# A helical minibinder against a Burkholderiaceae beta/gamma crystallin

The site on this beta/gamma crystallin from Burkholderiaceae posed a mixed chemical problem. An acidic helix, exposed strand backbone and loops rich in carboxylates and prolines surrounded a few hydrophobic side chains. A binder had to repay the cost of stripping water from those polar groups, here using two helices and 63 residues.

Target sequence: MIRRALAIIALALAQQAYAKPLAIPNDDSAADKAIAITTQYQLTHDNVECLQFDTFDKGTFYVVRVREIRPKACGGAPDVSPTLFFLKIRKSYGRTLMSADGDGSRYVLPKRVTKSD

Starting binder: MENYSPETWARIFEVLDRNREEIERKFREVIEGAERSPEEGARALRDLLSRIKNLIRIAIAQQ

Co-folded model of the target and the binder:
Amino acid sequence: MIRRALAIIALALAQQAYAKPLAIPNDDSAADKAIAITTQYQLTHDNVECLQFDTFDKGTFYVVRVREIRPKACGGAPDVSPTLFFLKIRKSYGRTLMSADGDGSRYVLPKRVTKSD
Amino acid sequence: MENYSPETWARIFEVLDRNREEIERKFREVIEGAERSPEEGARALRDLLSRIKNLIRIAIAQQ
Repeated sequence: MIRRALAIIALALAQQAYAKPLAIPNDDSAADKAIAITTQYQLTHDNVECLQFDTFDKGTFYVVRVREIRPKACGGAPDVSPTLFFLKIRKSYGRTLMSADGDGSRYVLPKRVTKSD
Repeated sequence: MENYSPETWARIFEVLDRNREEIERKFREVIEGAERSPEEGARALRDLLSRIKNLIRIAIAQQ
């Protein structure tokens, strides 16, 4: 009887010891990942300095809204900040998907934007 | 907690200075928004701080 209780307790403690740390544990890490993915895959022609990354915690993943910021240096109207796309970033492994549509209803693998200027 | 190198601090200040006009405009929006309502002032403040933090993050990532 006592040996079974100890075995159950040991199993529970072992399961806690195997919990994986998050690859993306907070908003700052999500924003860093979003910046890296956006620049690495060239998801926009905009200078990264002309982008704003807004992070939203969704539980098991983050959504990062990537917006254009158009100060004079970025050649635009400063009161206009359109959303370019969303990134969905899994907390546990950092898997990152890109919105396929402007409303963020569908996500696909990140896709380089090299076709039209 | 972590101290940035002098080179990293220089990049941060350069990025902020390059975007100085935008930051000043957003600061004016905080003042003007707060005059209209506390909610507009708070939203404008969050937007300003979010933009500054974003620019700092970008400056750090450049190295």

All structures and binding outcomes here came from computational prediction, and none was measured experimentally. Each mutant was built on the best design so far, called the template, and compared with it. Substitutions were all in the binder and were carried forward only where stated.

## The strand backbone and neighbouring loops

The first mutant carried N54S in helix 2, where the asparagine had hydrogen-bonded to the backbone of target L51 and F53 and rested against Q52. The predicted outcome was a large loss of affinity. No reliable binding pose emerged, perhaps because the shorter serine could not replace the amide's bonds in this setting.

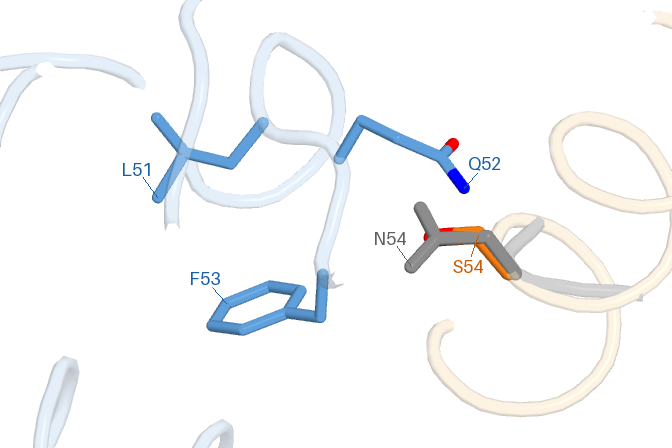
N54S overlaid on the template's pose near target L51, Q52 and F53, with the old side chain gray, the new one orange and target residues blue. These views use one predicted model apiece and draw its polar contacts as dashes; only those that persist from model to model count as bonds in the text.

I58R replaced a helix 2 isoleucine that lay against target V48 and E49. Predicted affinity fell far below the template's. The complex could not be modelled with confidence. Despite the nearby glutamate, a long, charged side chain probably suited this partly hydrophobic spot poorly.

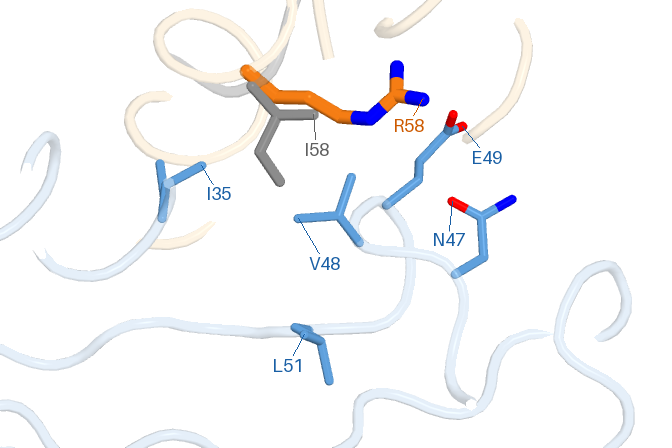
I58R overlaid on the template's pose near target I35, V48, E49 and L51.

N54D returned to the asparagine bonded to the backbone of target L51 and F53. Bearing this substitution, the binder was predicted to bind much less strongly. Its placement became uncertain. Aspartate keeps asparagine's shape but cannot donate a side-chain hydrogen bond, and its charge was probably unwelcome against the strand.

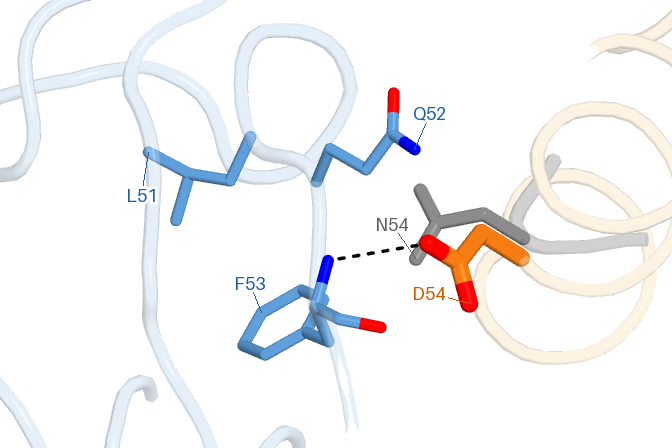
N54D beside target L51, Q52 and F53.

E22D shortened a helix 1 glutamate that leaned on target P71. With it present, the binder's hold was predicted to tighten, and this mutant became the template. The aspartate still leaned on P71, so the contacts did not explain the gain.

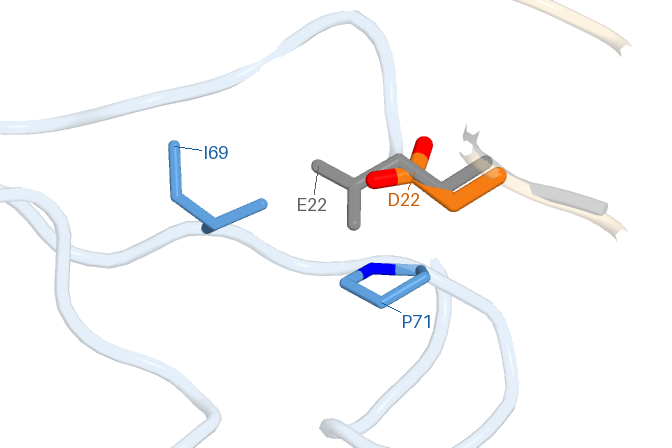
E22D beside target I69 and P71.

N54S was then made on the template containing D22, where the asparagine still bonded to the backbone of target L51 and F53. The predicted outcome was a gain of affinity, and the substitution was kept. Serine retained the bond to F53. Binder I58 gained packing against target I35 and F53, and binder R51 a hydrogen bond to Q52, while binder R57 left I35. The smaller residue may have let helix 2 settle differently, though evidently only in a suitable background, since the same substitution had lost heavily alongside E22.

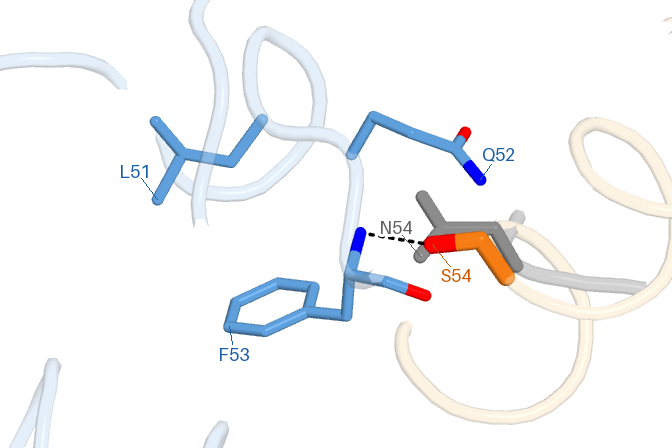
N54S beside target L51, Q52 and F53.

## The acidic helix and the D79 loop

E29F and R57K were made together. Binder E29 had sat near the like charge of target D79, while binder R57 formed salt bridges with target D28 and D32 and lay against D28 and A31. Predicted affinity dropped steeply relative to the template. Phenylalanine only grazed D79. Lysine kept the salt bridges and added contacts with target I35 and the D28 backbone, but binder S54 lost its bond to F53, and binder I58 its packing on I35 and F53. Those losses may have mattered, though neither substitution could be blamed alone.

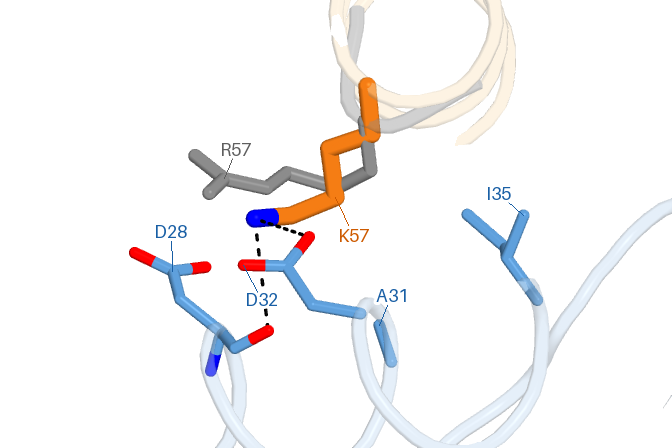
R57K beside target D28, A31, D32 and I35.

The pair R25I and R57A removed arginines from both helices. Binder R25 had rested on target P78 and paired with D79, and binder R57 had paired with D28 and D32. This mutant was predicted to bind far more weakly. Isoleucine found no lasting contact, and alanine merely brushed target A31, D32 and I35. Lost charge pairing was the likely cause, with each position's share unresolved.

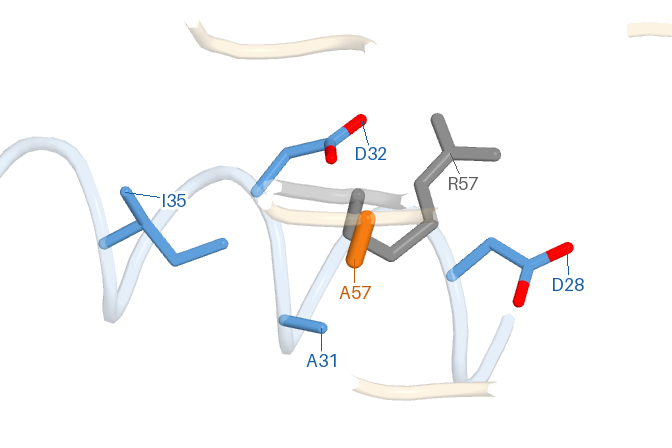
R57A beside target D28, A31, D32 and I35.

## Around target E49 and Q52

N19Q lengthened a helix 1 amide that hydrogen-bonded to target E49. The binder's hold was predicted to stay about the same, and the template stood. Glutamine made only glancing contact with target E49, P71, A73 and C74, suggesting that the original bond contributed little here.

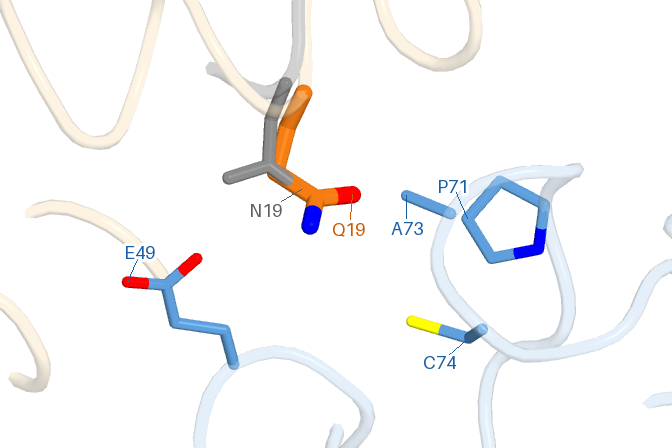
N19Q beside target E49, P71, A73 and C74.

R51K altered a helix 2 arginine that hydrogen-bonded to target Q52 and the backbone of E49 and L51, and lay against I69. The predicted outcome was a large loss of affinity. No dependable pose was found. In this template, lysine's compact amine probably could not stand in for the broad guanidinium network.

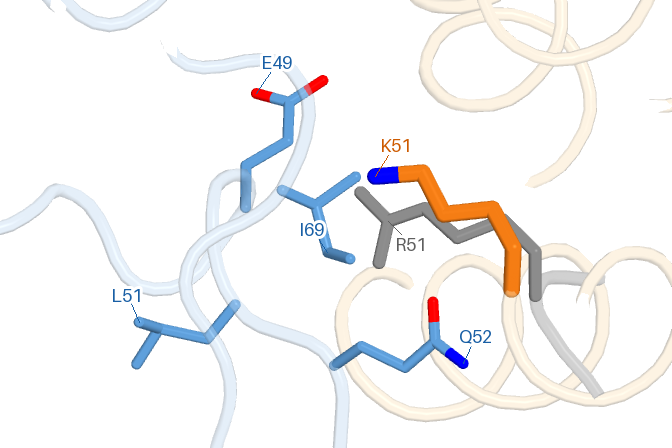
R51K beside target E49, L51, Q52 and I69.

L55D put a carboxylate in place of a helix 2 leucine that only skimmed target E49. Predicted affinity rose above the template's, and the substitution was carried forward. The aspartate itself made no persistent target contact. Binder R51 and S54 gained packing against target Q52, and binder K53 paired with D27, while binder V15, R18 and N19 lost their interactions with E49. The benefit therefore seemed indirect, perhaps a shift of the binder along the site.

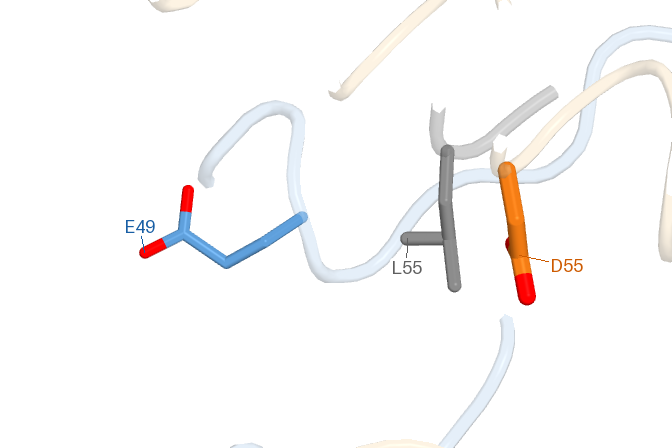
L55D near target E49.

R51T shortened the arginine that now rested against target Q52. Bearing threonine, the binder was predicted to bind much less strongly. Its position on the target became unreliable. A short, branched side chain probably lacked the reach needed here, and it is also less favourable in a helix.

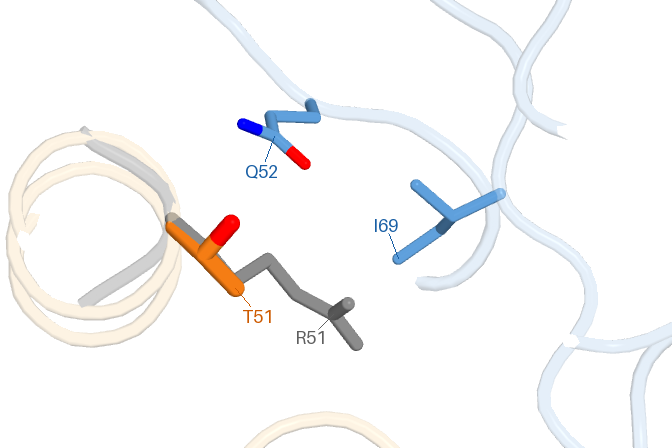
R51T overlaid on the template's pose near target Q52 and I69.

S50H replaced a helix 2 serine that hydrogen-bonded to target D54. The predicted hold remained roughly as before, so serine stayed. Histidine lay against target D54 and F56, apparently trading a hydrogen bond for packing of similar value.

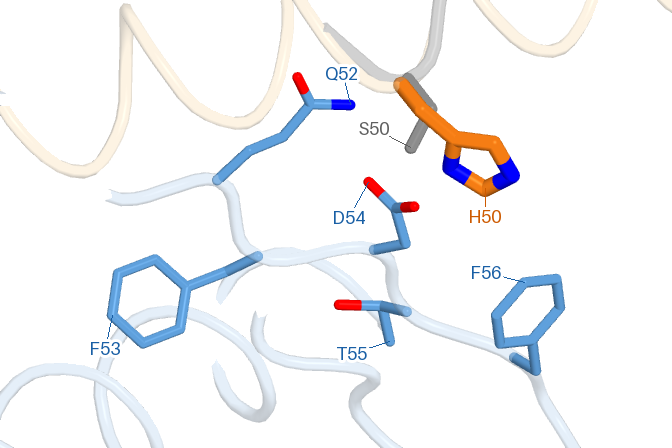
S50H beside target Q52, F53, D54 and F56.

## The charged flanks

K53L and R57E together changed the face of helix 2 that met the acidic helix. Binder K53 had paired with target D27, and binder R57 with D28 and D32. The predicted outcome was a severe loss of affinity. No convincing complex formed in the model. Removing positive charges and presenting glutamate to aspartates plausibly caused repulsion, although the substitutions were not separated.

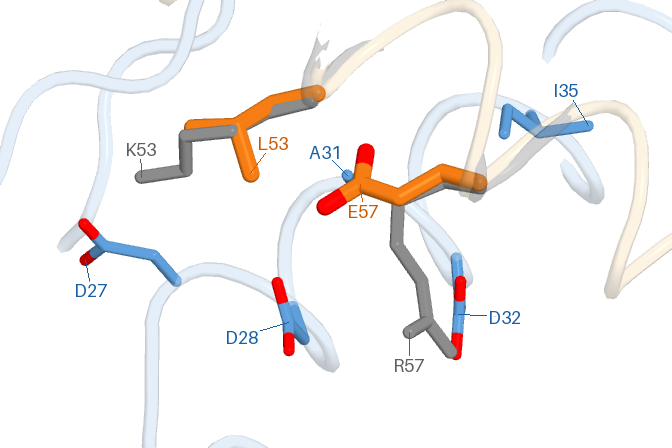
K53L and R57E overlaid on the template's pose near target D27, D28, A31 and D32.

D22K reversed the charge of a helix 1 residue that by now only brushed target P71. Predicted affinity decreased sharply relative to the template. Lysine grazed target R70, P71 and D79 without forming a salt bridge. Its length or the like charge of R70 may have hurt, but such faint contacts explained little.

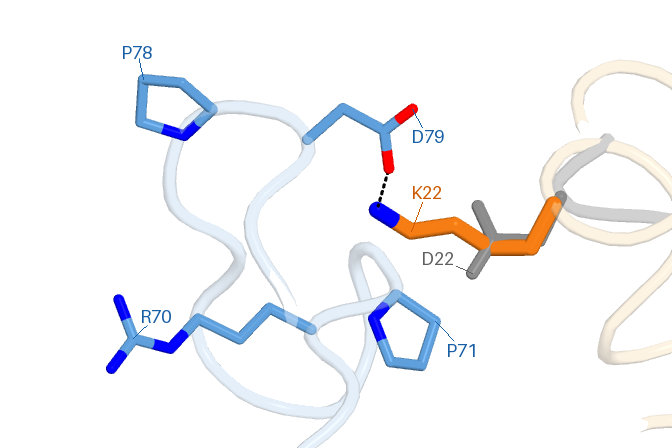
D22K beside target R70, P71, P78 and D79.

R57W changed only the arginine that lay against target D28 and A31 and paired with D28 and D32. With tryptophan there, the binder was predicted to bind far less strongly. It had no trustworthy pose. The bulky, neutral ring probably covered carboxylates without compensating their charge.

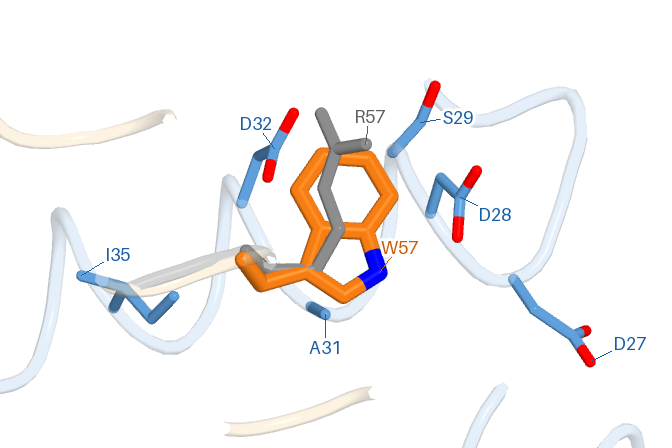
R57W overlaid on the template's pose near target D28, A31, D32 and I35.

D47E extended a helix 2 carboxylate paired with target R67. The binder's hold was predicted to remain about level, and aspartate was retained. Glutamate reached target R65 as well as R67, but the added salt bridge, perhaps exposed to water, brought no clear benefit.

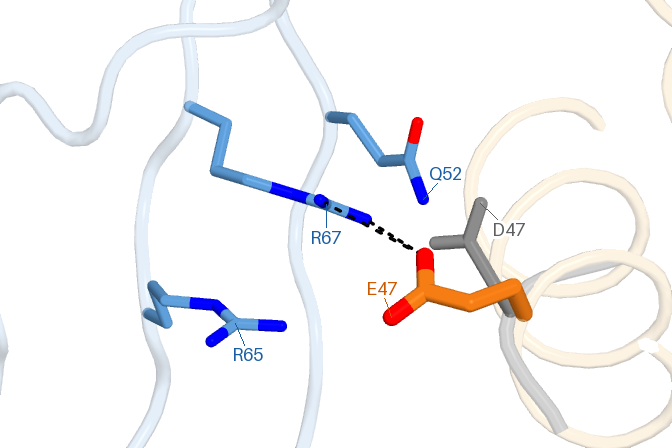
D47E beside target Q52, R65 and R67.

## Between the E49 loop and the strand

R18A and K53A trimmed a basic residue from each helix. Binder R18 had only light contact with target E49, while binder K53 paired with D27. The predicted outcome was a large loss of affinity. The binder could not be placed confidently. Losing the D27 pairing or weakening the overall attraction to this acidic surface could each have contributed.

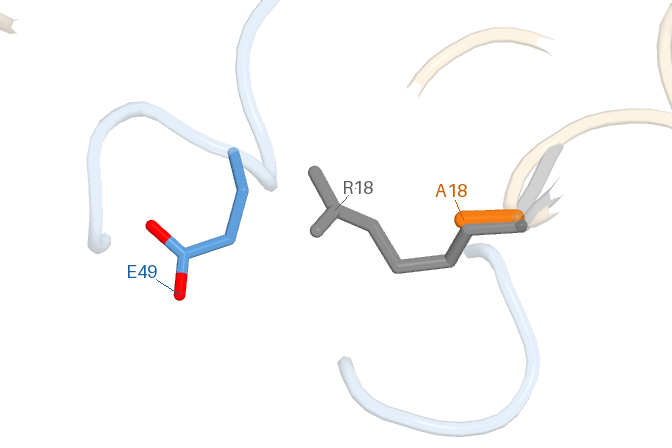
R18A overlaid on the template's pose near target E49.

R18I was next combined with R51K. Binder R18 had skimmed target E49, and binder R51 had rested against Q52. Predicted affinity increased over the template's, and both substitutions were kept. Isoleucine only brushed target E49, P71, A73 and C74, while lysine bonded to the L51 backbone and lay against Q52 and I69. On helix 1, R11 gained a salt bridge to target E49, and N19 and E21 bonded to the backbone of target E49 and K72, respectively. Lysine had fared badly before, so its fit presumably depended on I18, D55 or both.

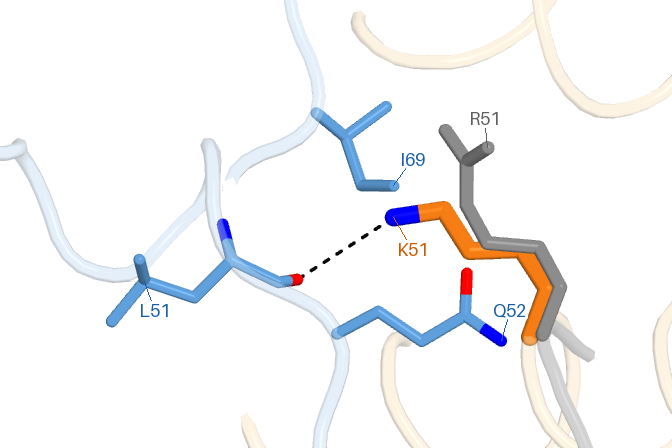
R51K beside target L51, Q52 and I69.

K51R, with I18 left in place, reverted the lysine that bonded to the backbone of target L51 and lay against Q52 and I69. This mutant was predicted to bind much less strongly. Arginine kept the packing but lost the backbone bond, and the new interactions of binder R11, N19 and E21 disappeared. Lysine thus appeared necessary for this arrangement, which I18 alone did not sustain.

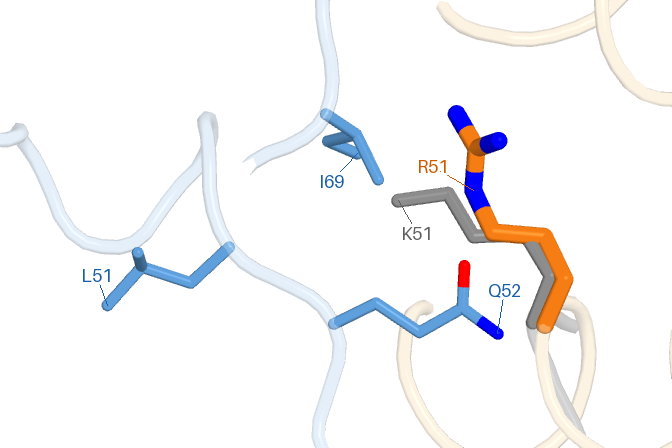
K51R beside target L51, Q52 and I69.

## The whole interface

The best design carried R18I, E22D, R51K, N54S and L55D. Its predicted binding was far better than the starting binder's, and its interface was modelled with confidence.

Final binder: MENYSPETWARIFEVLDINREDIERKFREVIEGAERSPEEGARALRDLLSKIKSDIRIAIAQQ

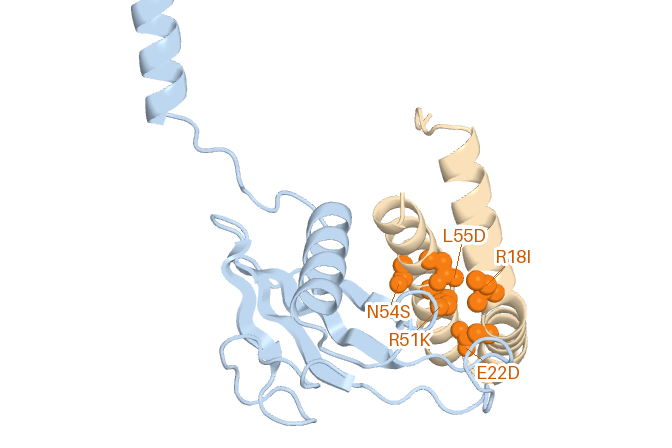
The final complex, with the target pale blue, the binder pale orange and side chains that differ from the start shown as orange spheres.

The predictions favoured an interface carried mainly by helix 2. Binder position 57 did best as arginine facing target D28 and D32, and position 58 as isoleucine against target I35, V48, E49 and F53. Along the strand, they favoured a long, basic donor at binder position 51 and a small, neutral donor at 54, reaching the backbone of target L51 and F53, respectively. Lysine and serine were preferred there only once other positions had changed.

Aspartate was favoured at binder positions 22 and 55 despite modest or absent direct contact. Helix 1 added support through R11, N19 and E21 at the target's E49 and K72 loops, while binder positions 19, 47 and 50 tolerated the alternatives tried.

The predictions argued against aspartate at binder position 54, threonine at 51, arginine at 58, lysine at 22 and tryptophan at 57. Every mutant that removed positive charge facing the acidic helix also lost predicted affinity. Overall, they favoured matched charges on the flanks and well-fitted backbone hydrogen bonds in the centre, with each substitution judged again whenever the template changed.